The target is peptidyl-tRNA hydrolase from an unclassified Candidatus Bathyarchaeota.

Target sequence: MCIVLRMDLGMSTGKLIAQAAHAAVGASDLGKKENHKAWRNWRDKGAKKVSLEAESLKELKELQSKAVDLDIVNIIIQDAGHTEVPTGTITALGLGPDKSDLLDKVTGSLPLI

Starting antibody Fv, numbered sequentially along each chain: VH: EVQLQQSGAELVKPGASVKLSCTASGFSVADDATHWVKQRPEQGLEWIGRIDLKDDILKYDPKFQGKATITADTSSNSAYLQLSSLTSEDTAVYYCSRDWGAVNAAYWGQGTLVTVSA VL: DIQMTQSPSSLSASLGGKVTITCKASQDVTHLLAWYQHKPGKGPRLLIHYVDDLNPGIPSRFSGSGSGRDYSFSISNLEPEDIATYYCLQHYKGYTFGGGTKLEIK

Computed backbone of the complex, before any changes:
């Protein structure tokens, strides 16, 4: 599973962690439903998660499009709003769970957090 | 200028096959996905499938598995839709289109009418 | 296997008026939702992609909104050239058009 966080929004560490948590839960729930074999294998092997950086909404949209092209489960996270970012701001992209080599085709060039 | 030029109208008999072409100009079929879409008379649009040579992707809607075959040829800069075992339900206008990602403009061909008549 | 329920199937409105068309997905389509205009004898025309992003050259009187499973499309200040059939398209998993909405202007 890969989690891509928008680093251009000026989110605090606590906000970043919360958005990453939303992405992990959302991607796992979708993976269980839509790609159950890959999801079960991922769960059985320790449910590994990798956090990555995106610099813009445009970059995040491009990653999402690539994931769709490759049949990778994907979910966007929109913040409920309040202090740090406007309501409905897209903050994160969850990818997978899926095979590492397939996920690397989408995220292999992105910086780790 | 990006354009998609489709082959002319086809009149075919039931049980036959037909192969439609979609020729690109202003871009290469090797660089972008090509989609095929069906519209029956007075009905809505249905996605058939896509081919993307860059990422080695060929996908079909389950309803068109075994009915449709999508290919592309970089030397002619064209994509193709072959329809097999034609019936009256295959009578439709068929469109080709490029690039339906989360970014920027889809371009569409003018459509090709296929009429299946005994 | 995502179904798109588009409403209404047809509508009639006055010049200069506003119309709203809705699409409901059978599951969350993660903002991968587009709106098309289709006129007879022409290929479909992309109006809006990614819920609310106007395609280049599309007038601002066209707008989109929504999230999750529920999406809306609006045309304000209706003009005679807006007579067409309108479709939503989800492209999150496979590609599914809505059933279409025929717009007539009086």

Every structure and binding outcome here is a prediction, and none was measured.

## Candidate 1

Q: What does light T30->I + K93->R do?

A: The pair is predicted to be tolerated, and the parent stays. In CDR-L1, I30 keeps the backbone hydrogen bond to target Q64 but trades the side-chain one for packing against target I75 and I76. In CDR-L3, R93 turns a glancing contact with target E34 into a salt bridge, without net benefit.

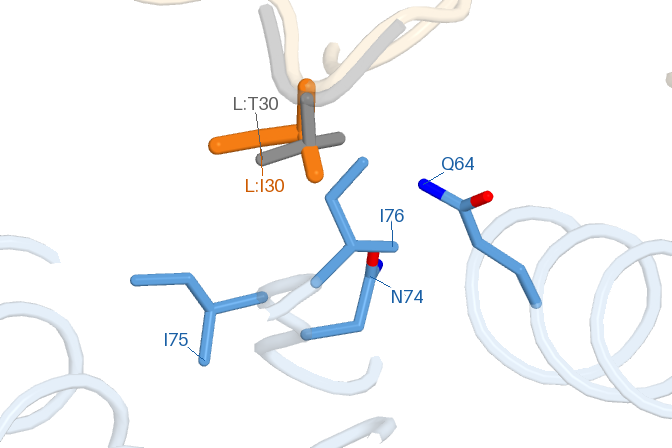
Light T30->I beside target Q64, N74, I75 and I76, with the old side chain gray, the new orange and the target blue. Dashes in these pictures mark polar contacts in a single prediction; the text goes by what most predictions agree on, which may be fewer bonds.

## Candidate 2

Q: How does light D53->E fare in CDR-L2?

A: It is predicted to be harmless, leaving the parent in place. Either acid forms a salt bridge with target K61, so length seems to matter little.

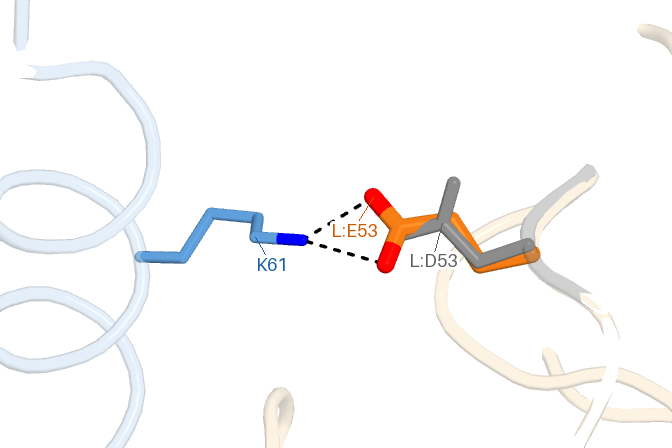
Light D53->E beside target K61.

## Candidate 3

Q: What about light Y50->I, also in CDR-L2?

A: This is a poorer predicted binder and is dropped. Tyrosine lies against target K61, Q64 and I90 and hydrogen-bonds to Q64, while isoleucine reaches only K61. The pose shifts and CDR-L1 loses contacts, suggesting that the ring helps seat the light chain.

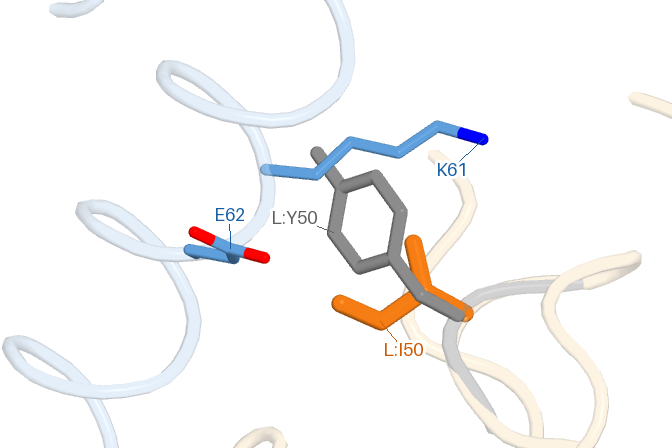
Light Y50->I near target K61 and E62, with the old binder overlaid on the new pose.

## Candidate 4

Q: What follows from heavy D55->Y in CDR-H2?

A: Predicted affinity is about level, so the parent stands. The swap gives up a salt bridge with target K66, but removes a like charge near target D69 and adds packing on target L70. These effects may cancel.

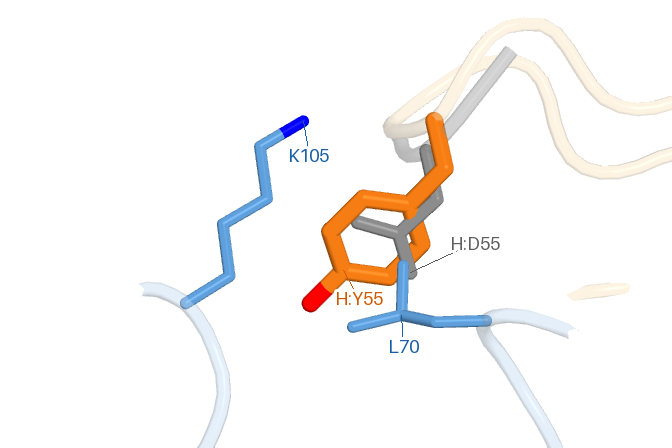
Heavy D55->Y near target L70 and K105, with the old binder overlaid on the new pose.

## Candidate 5

Q: And light L32->T + Y92->N?

A: The swaps are predicted to be tolerated but are not adopted. In CDR-L1, T32 still rests against target Q64. In CDR-L3, N92 hydrogen-bonds to target N74 but loses tyrosine's bond to target E34. Light Q27 and K93 engage E34 instead, perhaps compensating.

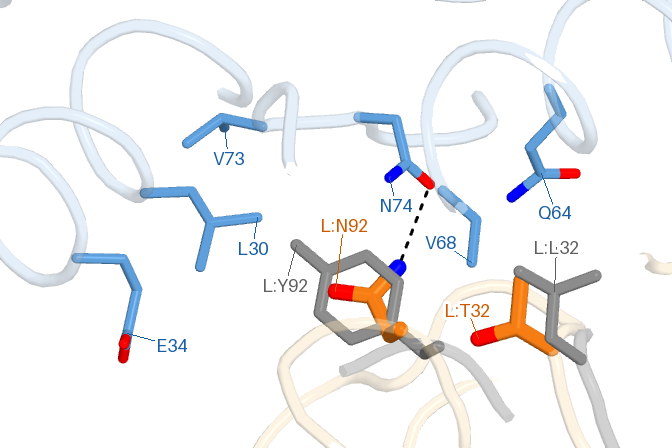
Light L32->T + Y92->N among target L30, E34, Q64, V68, V73 and N74.

## Candidate 6

Q: What does light Y92->R do?

A: It is predicted to be advantageous and becomes the parent. Tyrosine's hydrogen bonds to target E34 and N74, and its packing on N74, give way to a salt bridge with E34. A long, positive side chain apparently suits this acidic spot.

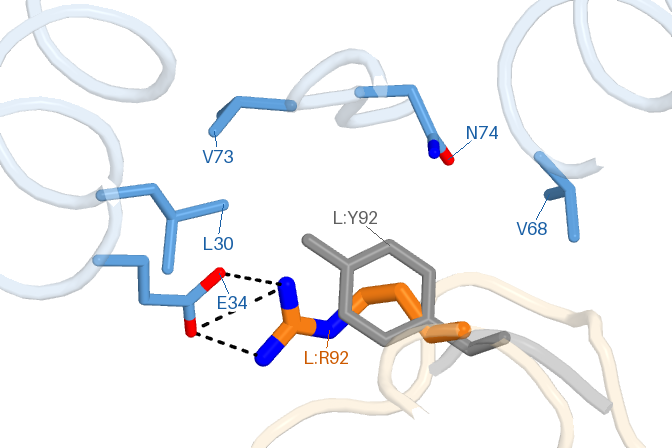
Light Y92->R near target L30, E34, V68, V73 and N74.

## Candidate 7

Q: How does heavy D55->Y + light H31->F fare?

A: Predicted affinity is much lower, and both are discarded. Heavy Y55 retains packing on target L70 and adds contacts with target K66 and K105. In CDR-L1, F31 moves from target I76 to I90, and light T30 loses its backbone bond to target Q64. Since Y55 was tolerated in an earlier parent, F31 is the likelier cause.

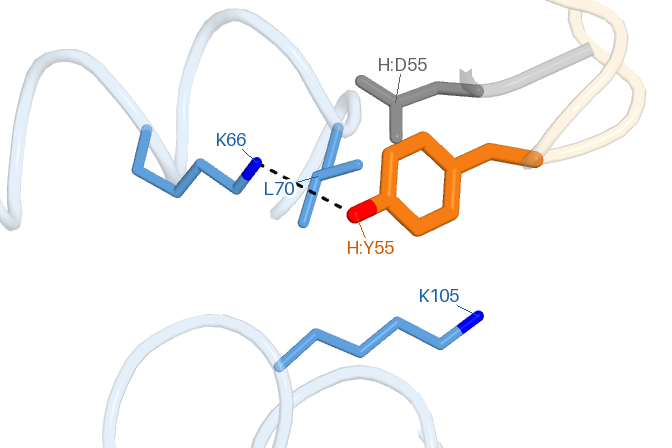
Heavy D55->Y beside target K66, L70 and K105.

## Candidate 8

Q: What happens with light T30->L + H31->T?

A: The pair is predicted to be very damaging and is dropped. The new leucine touches target L30 but gives up threonine's hydrogen bonds to target Q64 and its packing on I75. Light T31 leaves target I76 and only grazes Q78. CDR-L1 seems to lose its footing, though neither swap is isolated.

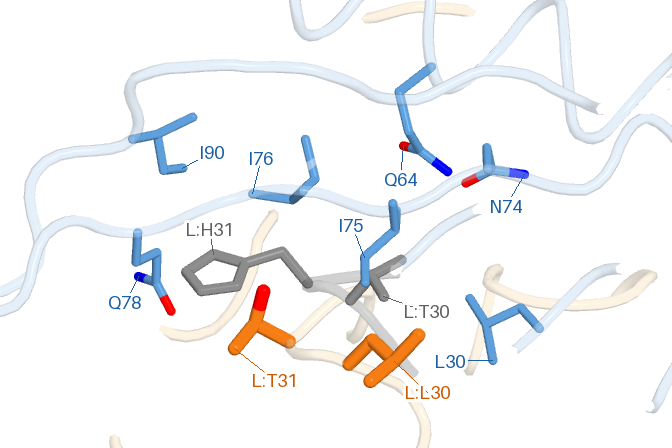
Light T30->L + H31->T among target L30, Q64, N74, I75, I76, Q78 and I90.

## Candidate 9

Q: What comes of light D53->G + R92->Y?

A: This is a far poorer predicted binder, so the parent stays. The salt bridges with target K61 and E34 both vanish: glycine makes no lasting contact, and tyrosine returns to target N74. The drop exceeds the earlier gain from R92, suggesting that losing D53 also costs something.

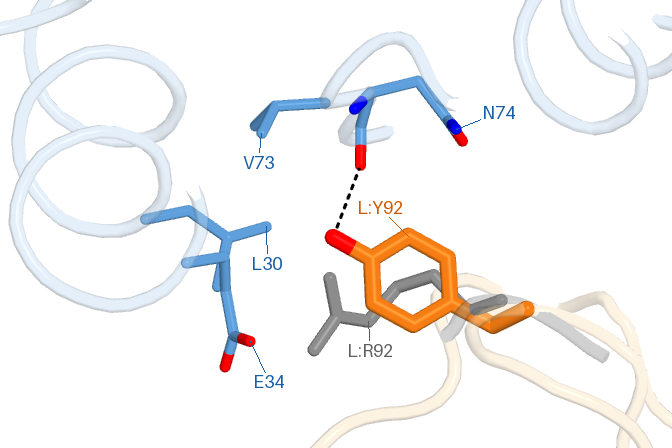
Light R92->Y near target L30, E34, V73 and N74.

## Candidate 10

Q: What about heavy K59->Y + light H31->L?

A: Predicted affinity is lower, and neither is kept. In CDR-H2, Y59 forfeits lysine's salt bridge with target D71, and heavy R50 loses its bridge there too. Light L31 shifts from target I76 to Q78 and I90. Either change could be responsible.

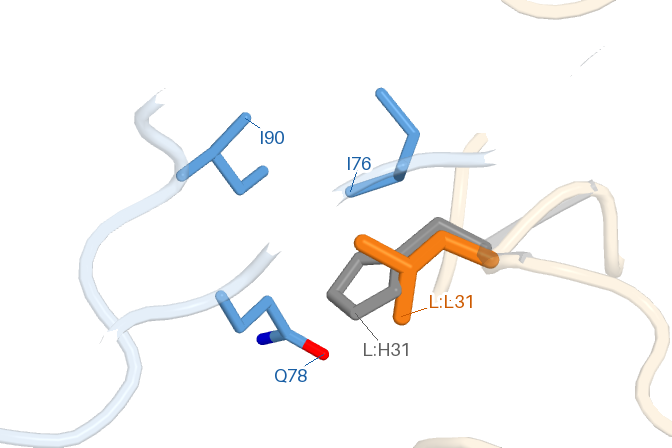
Light H31->L beside target I76, Q78 and I90.

## Candidate 11

Q: How does heavy W100->V + light H91->R fare?

A: The pair is predicted to be helpful and is carried forward. In CDR-L3, histidine only brushes target V68, whereas the longer arginine packs against target S65 and hydrogen-bonds to it. Heavy position 100, in CDR-H3, makes no stable target contact either way. R91 offers the visible explanation, but V100 may act indirectly.

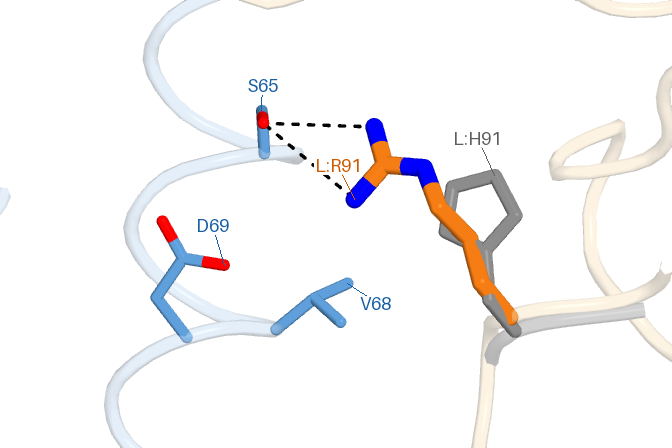
Light H91->R near target S65, V68 and D69.

## Candidate 12

Q: What does light H31->L + R91->H do?

A: It is predicted to be harmful, leaving the parent unchanged. Restoring H91 removes the contacts with target S65, while L31 again trades target I76 for Q78 and I90. Their separate costs are unknown.

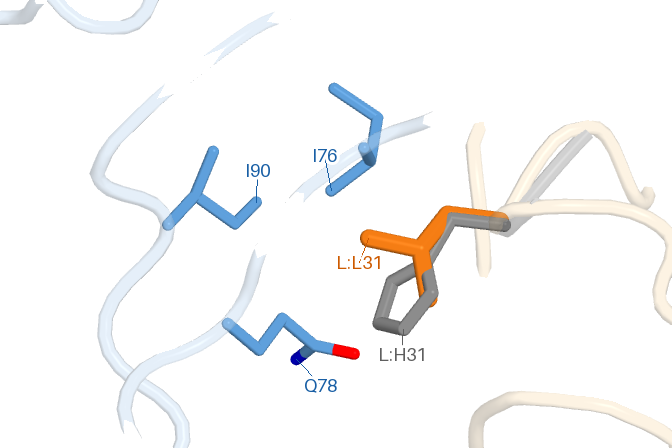
Light H31->L beside target I76, Q78 and I90.

## Candidate 13

Q: And heavy N104->A + light Y50->R?

A: Predicted affinity is far lower, and the pair is dropped. In CDR-H3, A104 loses only a faint contact with target S65. Light R50 keeps packing on target K61 but abandons Q64 and I90, as isoleucine did. Positive charge beside that lysine may add to the cost, although A104 could contribute.

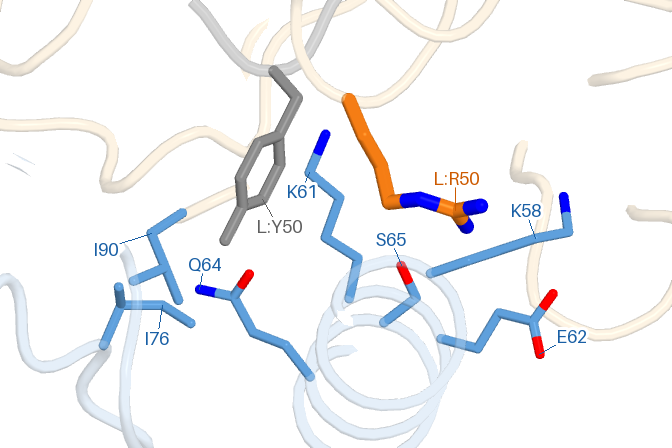
Light Y50->R among target K58, K61, E62, Q64, S65, I76 and I90.

## Candidate 14

Q: What follows from light L32->F + D53->M?

A: Together they are predicted to be very harmful and are not kept. F32 adds target S65 to leucine's contacts with Q64 and V68, but light T30 comes off target I75. Uncharged M53 lies against target K61 without a salt bridge.

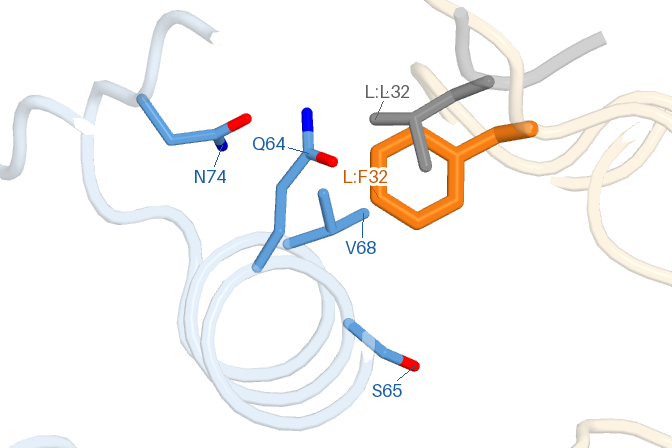
Light L32->F beside target Q64, S65, V68 and N74.

## Candidate 15

Q: What does light L32->F do alone?

A: It is a poorer predicted binder, and the parent stands. The ring again touches target Q64, S65 and V68 while light T30 loses target I75, so its bulk may displace the loop. The drop is smaller than with M53 included, which supports keeping an acid at light 53.

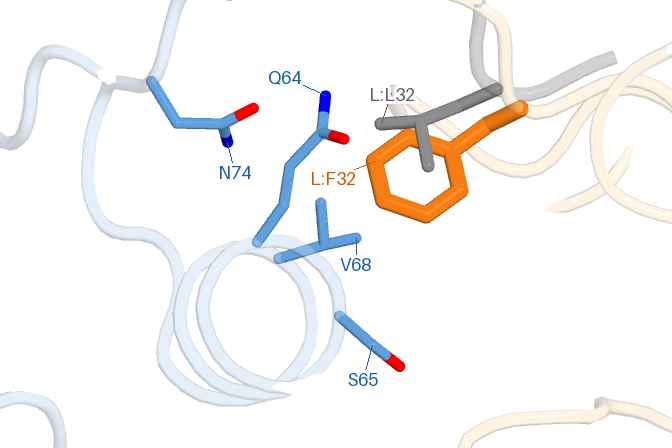
Light L32->F, as a single swap, near target Q64, S65, V68 and N74.

## Candidate 16

Q: How does light T30->M + L32->S fare?

A: The pair is predicted to be advantageous and becomes the parent. M30 loses the side-chain hydrogen bond to target Q64, keeps the backbone one, and extends its packing from target I75 to I76. The smaller S32 only skims target Q64 and V68, and light R91 now packs on V68. Freed space and wider hydrophobic contact may both help, but the credit cannot be divided.

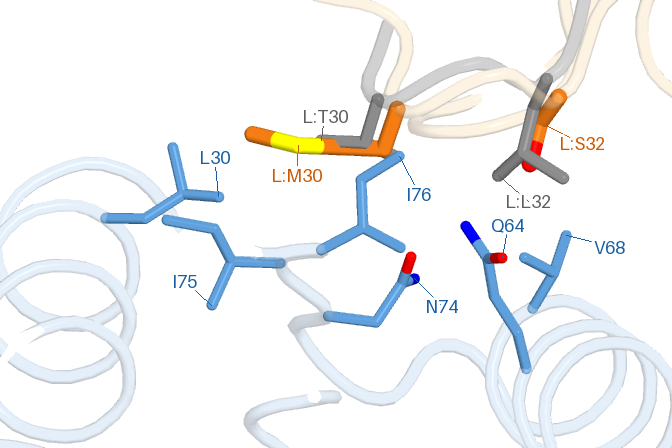
Light T30->M + L32->S among target L30, Q64, V68, N74, I75 and I76.

## What the predictions favor

The best design is candidate 16, a far better predicted binder than the start, with a confidently modelled interface. It carries heavy W100->V and light T30->M + L32->S + H91->R + Y92->R.

Final sequence: VH: EVQLQQSGAELVKPGASVKLSCTASGFSVADDATHWVKQRPEQGLEWIGRIDLKDDILKYDPKFQGKATITADTSSNSAYLQLSSLTSEDTAVYYCSRDVGAVNAAYWGQGTLVTVSA VL: DIQMTQSPSSLSASLGGKVTITCKASQDVMHSLAWYQHKPGKGPRLLIHYVDDLNPGIPSRFSGSGSGRDYSFSISNLEPEDIATYYCLQRRKGYTFGGGTKLEIK

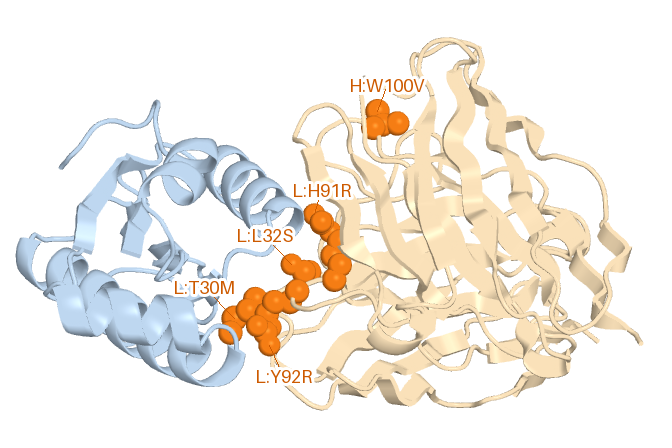
The final complex, with the target pale blue, the binder pale orange and side chains that differ from the start as orange spheres.

The predictions favor complementary charges: light R92 facing target E34, an acid at light 53 facing target K61, and light R91 reaching target S65, V68 and D69. Heavy R50 and K59 pair with target D71, though neither is tested alone. Heavy 55 appears more permissive.

Around target Q64, I75, I76 and I90, they favor light Y50 and H31, a smaller side chain at light 32, and a residue at light 30 that packs on the target strand while keeping its backbone bond to Q64, as methionine does.

They argue against aromatic bulk at light 32, removing the charge at light 53, and replacing light Y50. Every candidate that replaces light H31 also loses its contact with target I76 and has lower predicted affinity, though always alongside another swap.